# Designing a minibinder for a Bacteroidota GRAM domain-containing protein

Target sequence: MNKYLEQLLEIEIIAKSEPASMLHADNKRCNGRLILSGKRLLFICNGNENPEIDIDLDTINALAHESQFVDHNILTINYLQYETARFTVIDYDSWEIAIEHQRMTPHISAPSFLN

Starting binder: PEERVKAVAEEYAKLEKKDKGPVEIEIEKVSDDDDDGESYWIARFEYKKEIEYKDRNGDDKRYTGTREYKLFFSEDGKDLLKSWEATYYNNEDD

The predicted pose of the binder on its target:
């Protein structure tokens, strides 16, 4: 098991973890694993010790489903003010539901309010 | 070909918004200066959508997002080449 992931599992509960590919802006891609917790979405390329990307769920501004001839399940995430990440996943809908569920689960602490 | 693109986009909009909210479809023909000289059509629409889910405690939660569709058609309007469906999250109450 990846050492970064082992350390993460000591402090965070993993909600979803699946094989995926990250699509870089320079047309490079790497195969790896997309991992969702209650706090973050991260991607680790196969063979690497450190994640390629670590997105704070609270900074996500948009989720998008892109579908083309060869890739029907492209997950695009807009986060922070101008950042974008793109992944080819097994099933876009399952990832959207999982991410939205984790984003909508507030902490019990004082700044969170449930309606 | 524009008529065909509009008809397909209107069908997608009906499936997405069953209670026939005011959905205006914007259609644009785009020409590309690449080596291929490709032209294609974009049909775009958007609407507000409530998103409902249950959290880990089983509590019902709801928020409002803006859904955006972009449909990319071949120049003759016969083929849907690419689709883009996005949810933009609002910081509104509810």
């Amino acid at each position: 098991m990846n050492k970064y992931l082992e350390q993460l599992l000591e402090i965070e509960i993993i909600a979803k973890s699946e094989p995926a590919s990250m699509l870089h802006a320079d047309n490079k891609r790497c195969n790896g694993r997309l991992i969702l917790s209650g706090k973050r979405l991260l991607f680790i390329c196969n063979g690497n010790e450190n994640p390629e990307i670590d997105i704070d769920l609270d900074t996500i501004n948009a989720l998008a489903h892109e579908s083309q001839f060869v890739d029907h399940n492209i997950l695009t995430i807009n986060y922070l003010q101008y950042e974008t990440a793109r992944f080819t996943v097994i099933d876009y809908d399952s990832w959207e539901i999982a991410i939205e569920h984790q984003r909508m689960t507030p902490h019990i602490s004082a700044p969170s309010f449930l309606n | 070909p524009e008529e065909r693109v509009k008809a397909v986009a209107e069908e997608y909009a009906k499936l997405e918004k069953k209670d026939k909210g005011p959905v205006e479809i914007e259609i644009e023909k785009v020409s590309d200066d690449d080596d291929d000289g490709e032209s294609y059509w974009i049909a775009r629409f958007e609407y507000k959508k409530e998103i409902e889910y249950k959290d880990r405690n089983g509590d019902d939660k709801r928020y409002t997002g803006t859904r955006e569709y972009k449909l990319f058609f071949s120049e003759d309007g016969k083929d849907l080449l690419k689709s883009w469906e996005a949810t933009y999250y609002n910081n509104e109450d509810d």

All structures and changes in binding described here are computed predictions, and none has been measured.

## K82I/S83H/E85Q

What happens when three mutations alter the binder's fourth strand? Predicted affinity decreases, so the starting design remains the running best.

Binder Lys82 forms a salt bridge with target Glu66, whereas isoleucine only grazes that area. Positions 83 and 85 keep their backbone hydrogen bonds to target Ser67 and His65, and Gln85 adds side-chain contact with His65. Losing the charge pair is the likeliest cost.

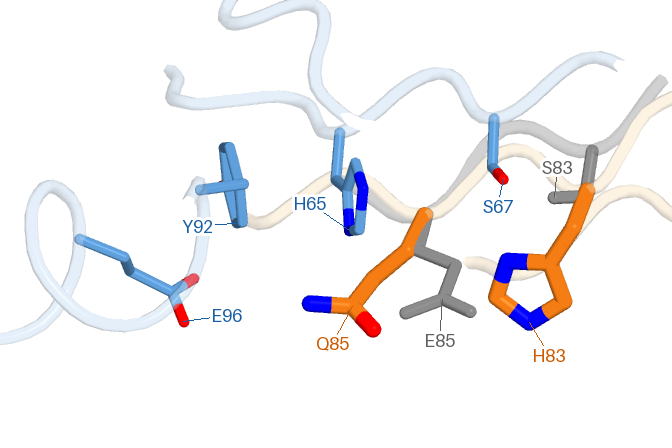
E85Q and S83H near target His65 and Ser67, with old side chains in gray, new ones in orange and target residues in blue. Only one of the repeated predictions is pictured each time, with dashes for its possible hydrogen bonds; only those that persist from model to model count as bonds in the text.

## R56H/D59F/L81F

How does the binder respond to three new ring-bearing side chains? Predicted affinity is essentially unchanged, and the starting design stays.

In a binder loop, His56 rests against target Pro106, where arginine only brushed Thr105. Position 59 makes no lasting contact before or after, and Phe81, like leucine, merely skims target Ser67, Gln68 and Phe69. These positions seem too peripheral for the rings to add much.

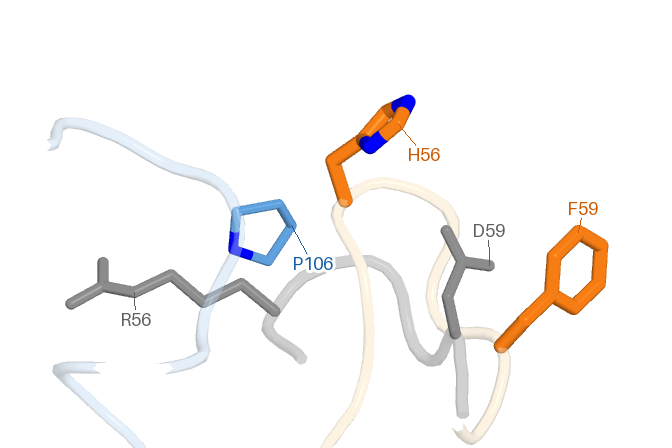
R56H and D59F with target Pro106, the old binder overlaid on the new pose.

## I51V/Y88N

What do smaller side chains in the second and fourth strands do? This variant is expected to be a weaker binder and is set aside.

Binder Ile51 lies against Glu100 on a target helix, while valine touches Met104 instead. Binder Tyr88 covers target Ala62, which asparagine hardly reaches. A broad ring can bury an exposed alanine far better than a short amide can, though either mutation could explain the decline.

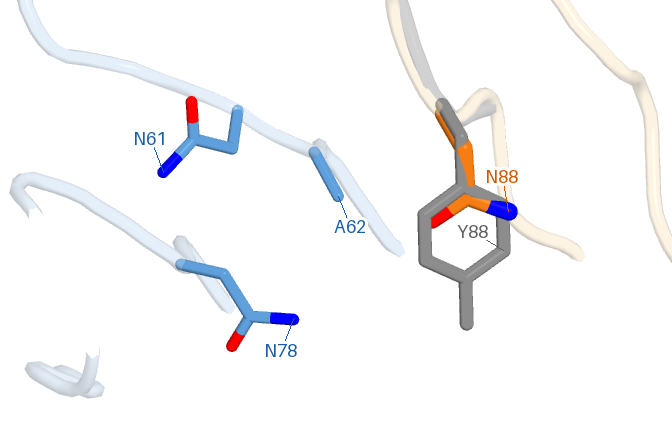
Y88N beside target Asn61, Ala62 and Asn78.

## K49R/W84R

What is the effect of placing arginines in those same strands? Predicted affinity holds about level, leaving the starting design in place.

Binder Arg49 gains a salt bridge to target Glu100, where lysine had no stable contact. Arg84 keeps tryptophan's contacts with target Ala64 and Glu66, gives up Thr76, and pairs its charge with Glu66. Binder Lys82, however, loses its own bridge to Glu66, so the gains and losses may cancel.

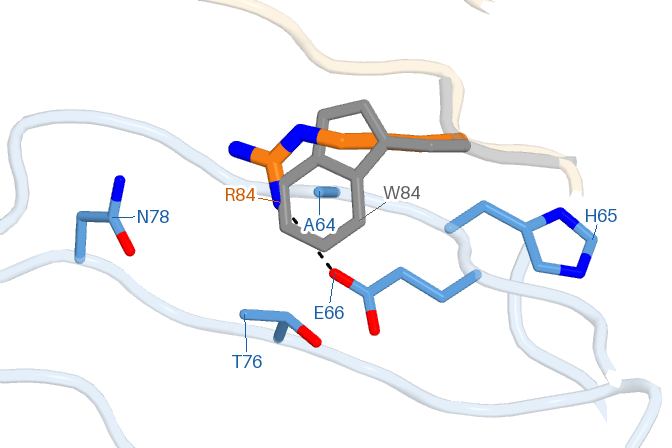
W84R among target Ala64, Glu66 and Thr76.

## Y63L/W84R/E85R

How does Arg84 fare with a neighboring arginine and a leucine in the third strand? Predicted affinity increases, and this variant becomes the running best.

Binder Leu63 touches both Glu100 and Met104 of the target, where tyrosine touched only Met104. Arg84 again takes Glu66 from binder Lys82. Arg85 keeps the backbone bond to target His65 and adds a salt bridge to Asp93, while binder Lys49 now pairs with target Glu96 and Glu100.

Replacing a negative charge with a positive one should suit this acidic helix. Since W84R appeared in the previous variant without a net gain, Y63L and E85R are the likelier contributors.

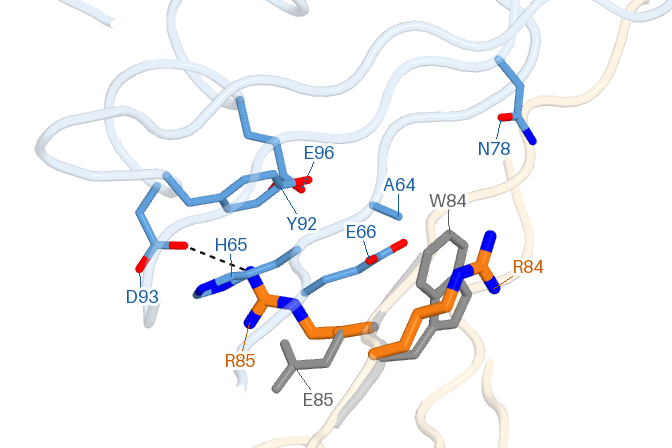
W84R and E85R near target Ala64, Glu66, Asp93 and Glu96.

## I51N/Y53M/R84Q

What follows from introducing two amides and a methionine? Predicted affinity decreases, and the mutations are dropped.

Binder Asn51 still touches target Met104 but trades isoleucine's nonpolar contact with Glu100 for a hydrogen bond. Met53 keeps tyrosine's contact with Met104 and adds His101. Gln84 loses arginine's salt bridge to target Glu66 and its cover of Ala64, and binder Lys49 lets go of Glu96. The lost charge pairs and packing plausibly outweigh the additions.

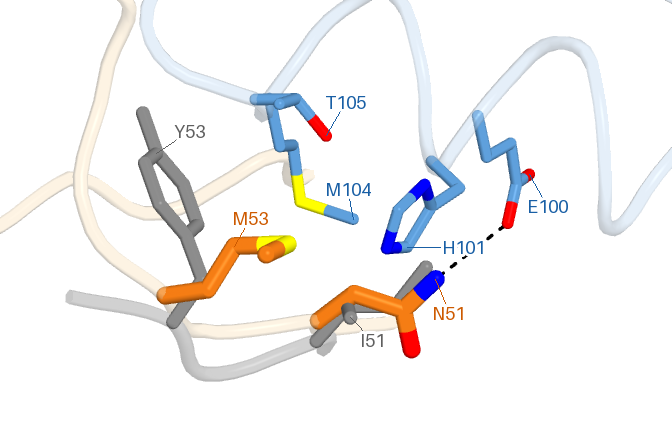
Y53M and I51N beside target Glu100, His101 and Met104.

## I51L/S83N

Do two conservative substitutions matter? The variant is expected to be a weaker binder, so the running best is unchanged.

In the running best, binder Ile51 spans target Glu100 and Met104, but leucine reaches only Glu100. Asn83 preserves the backbone bond to target Ser67. Isoleucine's branching may fit this helix better, and it also favors strand structure, although an effect of S83N cannot be excluded.

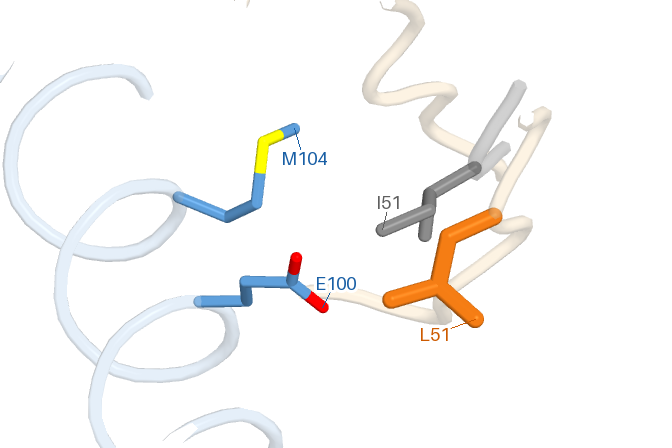
I51L next to target Glu100 and Met104.

## K82Y/D93P

What about a tyrosine in the fourth strand and a proline near the binder's end? The result is expected to be a stronger binder, and both mutations are carried forward.

Binder Lys82, which now lies against target Gln68, gives way to a tyrosine that both rests on Glu66 and hydrogen-bonds to it. Binder Arg84 loses its salt bridge there, suggesting that Glu66 does not require a charged partner. Binder position 93 has no persistent contact as either residue, so any contribution from proline is probably indirect.

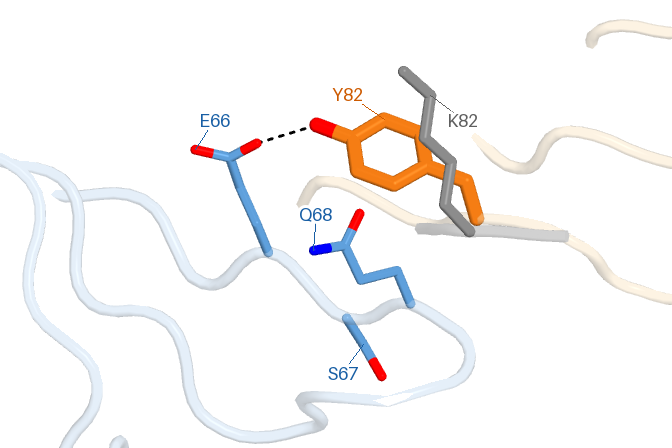
K82Y near target Glu66, Ser67 and Gln68.

## R84Y/A86V/Y89D

How does a further set of fourth-strand mutations fare? Predicted affinity decreases sharply, and the variant is discarded.

The binder can no longer be placed reliably on the target, so only the old contacts offer clues. Binder Arg84 and Ala86 both lie over target Ala64. Tyr89 makes a backbone bond to target Asn61, nestles among Ala62, Leu63, Glu100 and Arg103, and hydrogen-bonds to Glu100. Aspartate would remove that ring and put negative charge near Glu100, a plausible cause that this variant does not isolate.

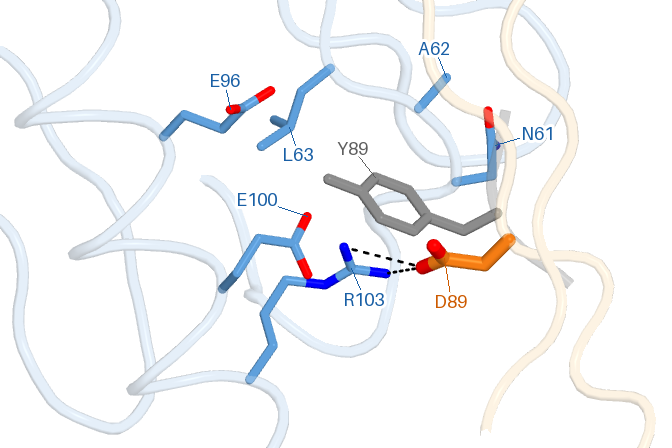
Y89D with target Asn61, Leu63, Glu100 and Arg103.

## R84Y/T87L/N91Y

What if R84Y comes with different partners and Tyr89 stays? This variant is expected to be a much weaker binder and is not kept.

Little changes at the mutated sites. Binder Tyr84 still touches target Ala64 and Glu66, Leu87 keeps the backbone bond to target Leu63, and loop position 91 shifts its glancing contact from Asn61 to Asp58. Elsewhere, binder Tyr89 gains contact with Asn61, but Lys49 loses its bridges to target Glu96 and Glu100, and binder Leu63 leaves Glu100. A looser hold on the helix may be responsible, though the contacts do not show why it loosens.

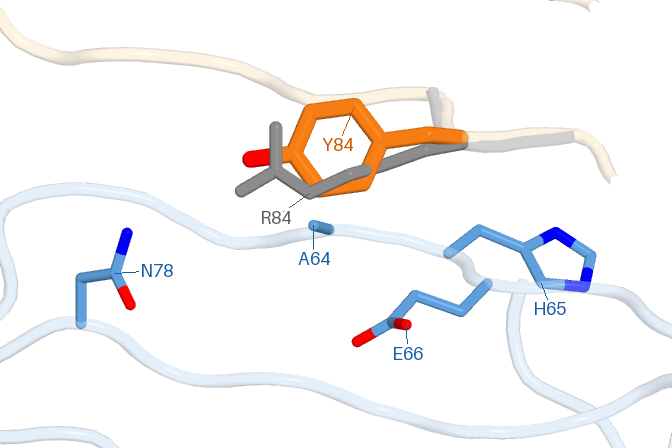
R84Y over target Ala64, His65 and Glu66.

## K49R/Y88K

What does Arg49 do alongside a lysine at position 88? Predicted affinity decreases, so neither mutation is adopted.

Binder Lys49 bridges target Glu96 and Glu100, while arginine retains only Glu100. Lys88, like the earlier asparagine, scarcely reaches target Ala62. Binder Ala86 also slips off Ala64, although Tyr89 gains contact with Asn61. Both replacements of Tyr88 uncover Ala62, which suggests the ring is useful.

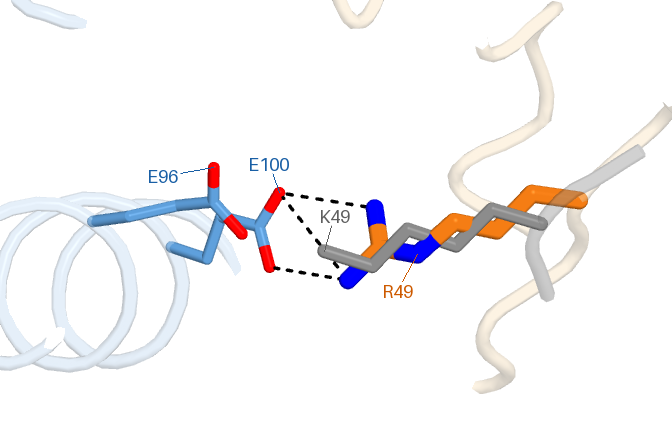
K49R beside target Glu96 and Glu100.

## K49Y/E52P/L81M

How does tyrosine at position 49 fare, together with a proline and a methionine? Predicted affinity increases, making this the running best.

Binder Tyr49 gives up lysine's salt bridges but lies against target Glu100 and hydrogen-bonds to it, much as Tyr82 does with Glu66. Position 52 stays out of steady contact, and Met81 remains marginal. Binder Asn91 gains a hydrogen bond to target Asn61, while Ala86 eases off Ala64 and Tyr89 off Arg103. Tyr49 is the most direct explanation, but the credit could be shared.

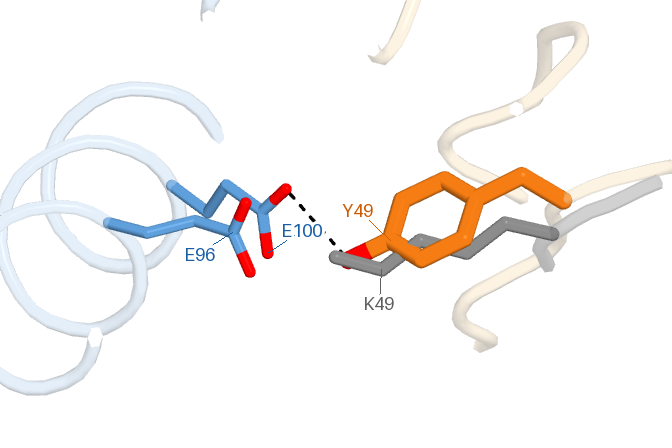
K49Y beside target Glu96 and Glu100.

## Y53M/A86M

What is the effect of methionines in the second and fourth strands? A weaker binder is expected, and the running best stands.

Binder Met53 touches target Met104 just as tyrosine does. Met86 reaches target Ala62 and Ala64 more fully than alanine, but binder Arg84 loses Ala64. The longer side chain may simply displace its neighbor.

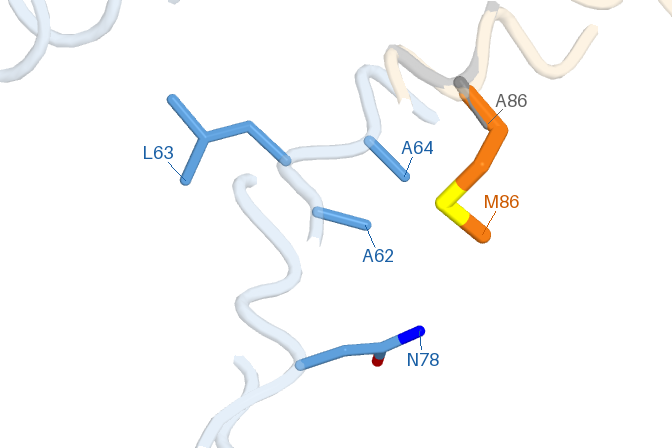
A86M near target Ala62, Leu63 and Ala64.

## L63G/M81L/A86G

What happens with two glycines and a return to Leu81? Predicted affinity decreases by a large margin, and the variant is dropped.

Glycine at binder position 63 loses leucine's contacts with target Glu100 and Met104. Binder Tyr49 also leaves Glu100 and Ile51 leaves Met104, although Tyr89 regains Arg103. Positions 81 and 86 remain slight contacts. Leu63 probably supports the whole cluster facing the helix, and glycines may also destabilize the binder's sheet.

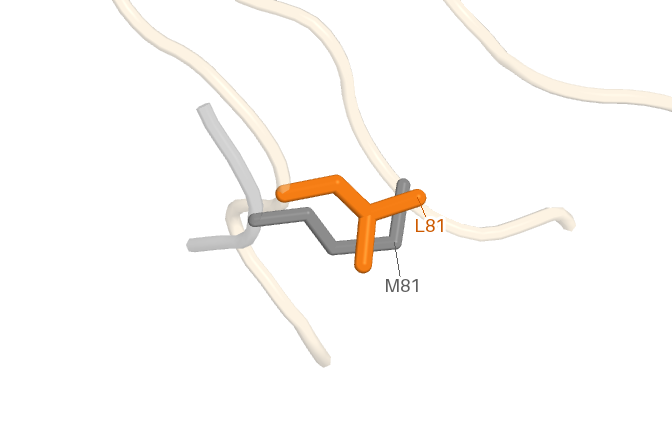
M81L, with no target residue close enough to be drawn.

## K29L/G65A

Do mutations in the binder's first and third strands affect the interface? Predicted affinity decreases, so they are not retained.

Neither position has lasting target contact before or after. Even so, binder Tyr49 loses its hold on target Glu100, and Arg56 leaves Pro106. A subtle shift in the binder is possible, but the contacts do not reveal the cause.

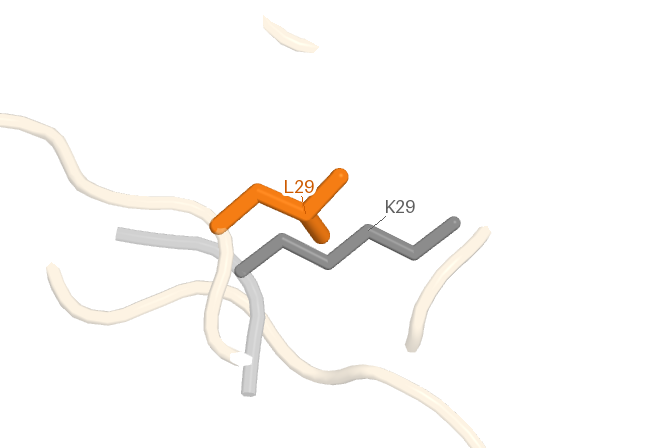
K29L, with no target residue near enough to appear.

## Y49E/R85K

What comes of an acid at position 49 and a lysine at 85? The variant is expected to be a far weaker binder and is set aside.

Binder Glu49 loses tyrosine's packing and hydrogen bond with target Glu100, and likely suffers repulsion there. Lys85 keeps arginine's backbone bond to target His65 and its salt bridges to Asp93 and Glu96, while adding contact with His65 and Tyr92. Binder Arg84 loses Ala64. With position 85 still well engaged, Y49E is the more probable cause.

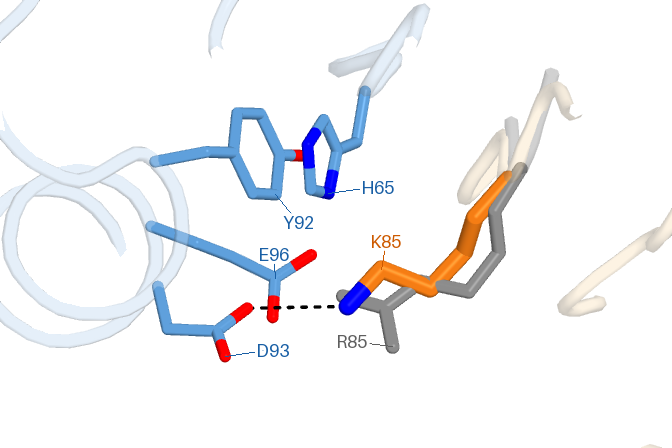
R85K among target His65, Tyr92, Asp93 and Glu96.

## What this target wants from a binder

The best design overall carries K49Y/E52P/Y63L/L81M/K82Y/W84R/E85R/D93P. Its interface is modelled with confidence, and it is expected to be a much stronger binder than the starting design.

Final binder: PEERVKAVAEEYAKLEKKDKGPVEIEIEKVSDDDDDGESYWIARFEYKYEIPYKDRNGDDKRLTGTREYKLFFSEDGKDLMYSRRATYYNNEPD

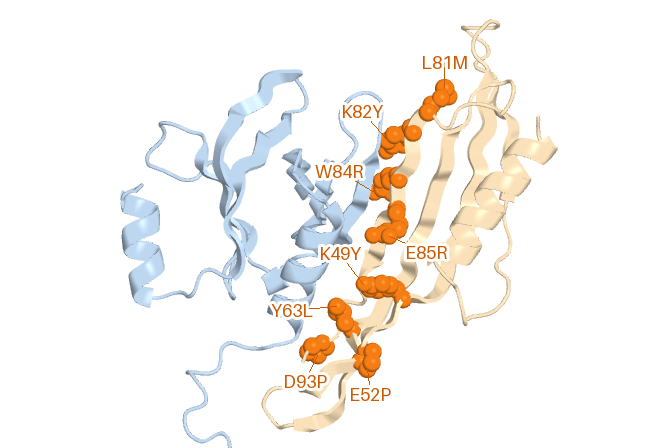
The final complex, with the target in pale blue, the binder in pale orange and side chains that differ from the start as orange spheres.

The predictions favor a binder strand that pairs with the target's, with positions 83, 85, 87 and 89 making backbone bonds to target Ser67, His65, Leu63 and Asn61. Along that strand, they favor Tyr82 against target Glu66, Arg84 across Ala64 and Glu66, a small alanine at 86 and Tyr88 over Ala62.

On the target helix, they favor binder Ile51, Tyr53 and Leu63 around Met104, with Tyr49 and Tyr89 both packing against Glu100 and hydrogen-bonding to it. Positive side chains suit the nearby acids, with binder Arg85 meeting target Asp93 and Glu96, and Arg67 meeting Glu96.

The predictions disfavor variants with acids at binder positions 49 or 89, glycine at 63, tyrosine or glutamine at 84, or replacements for Ile51, Tyr53, Ala86 and Tyr88. Because every variant combines mutations, each of these single-position preferences is an inference.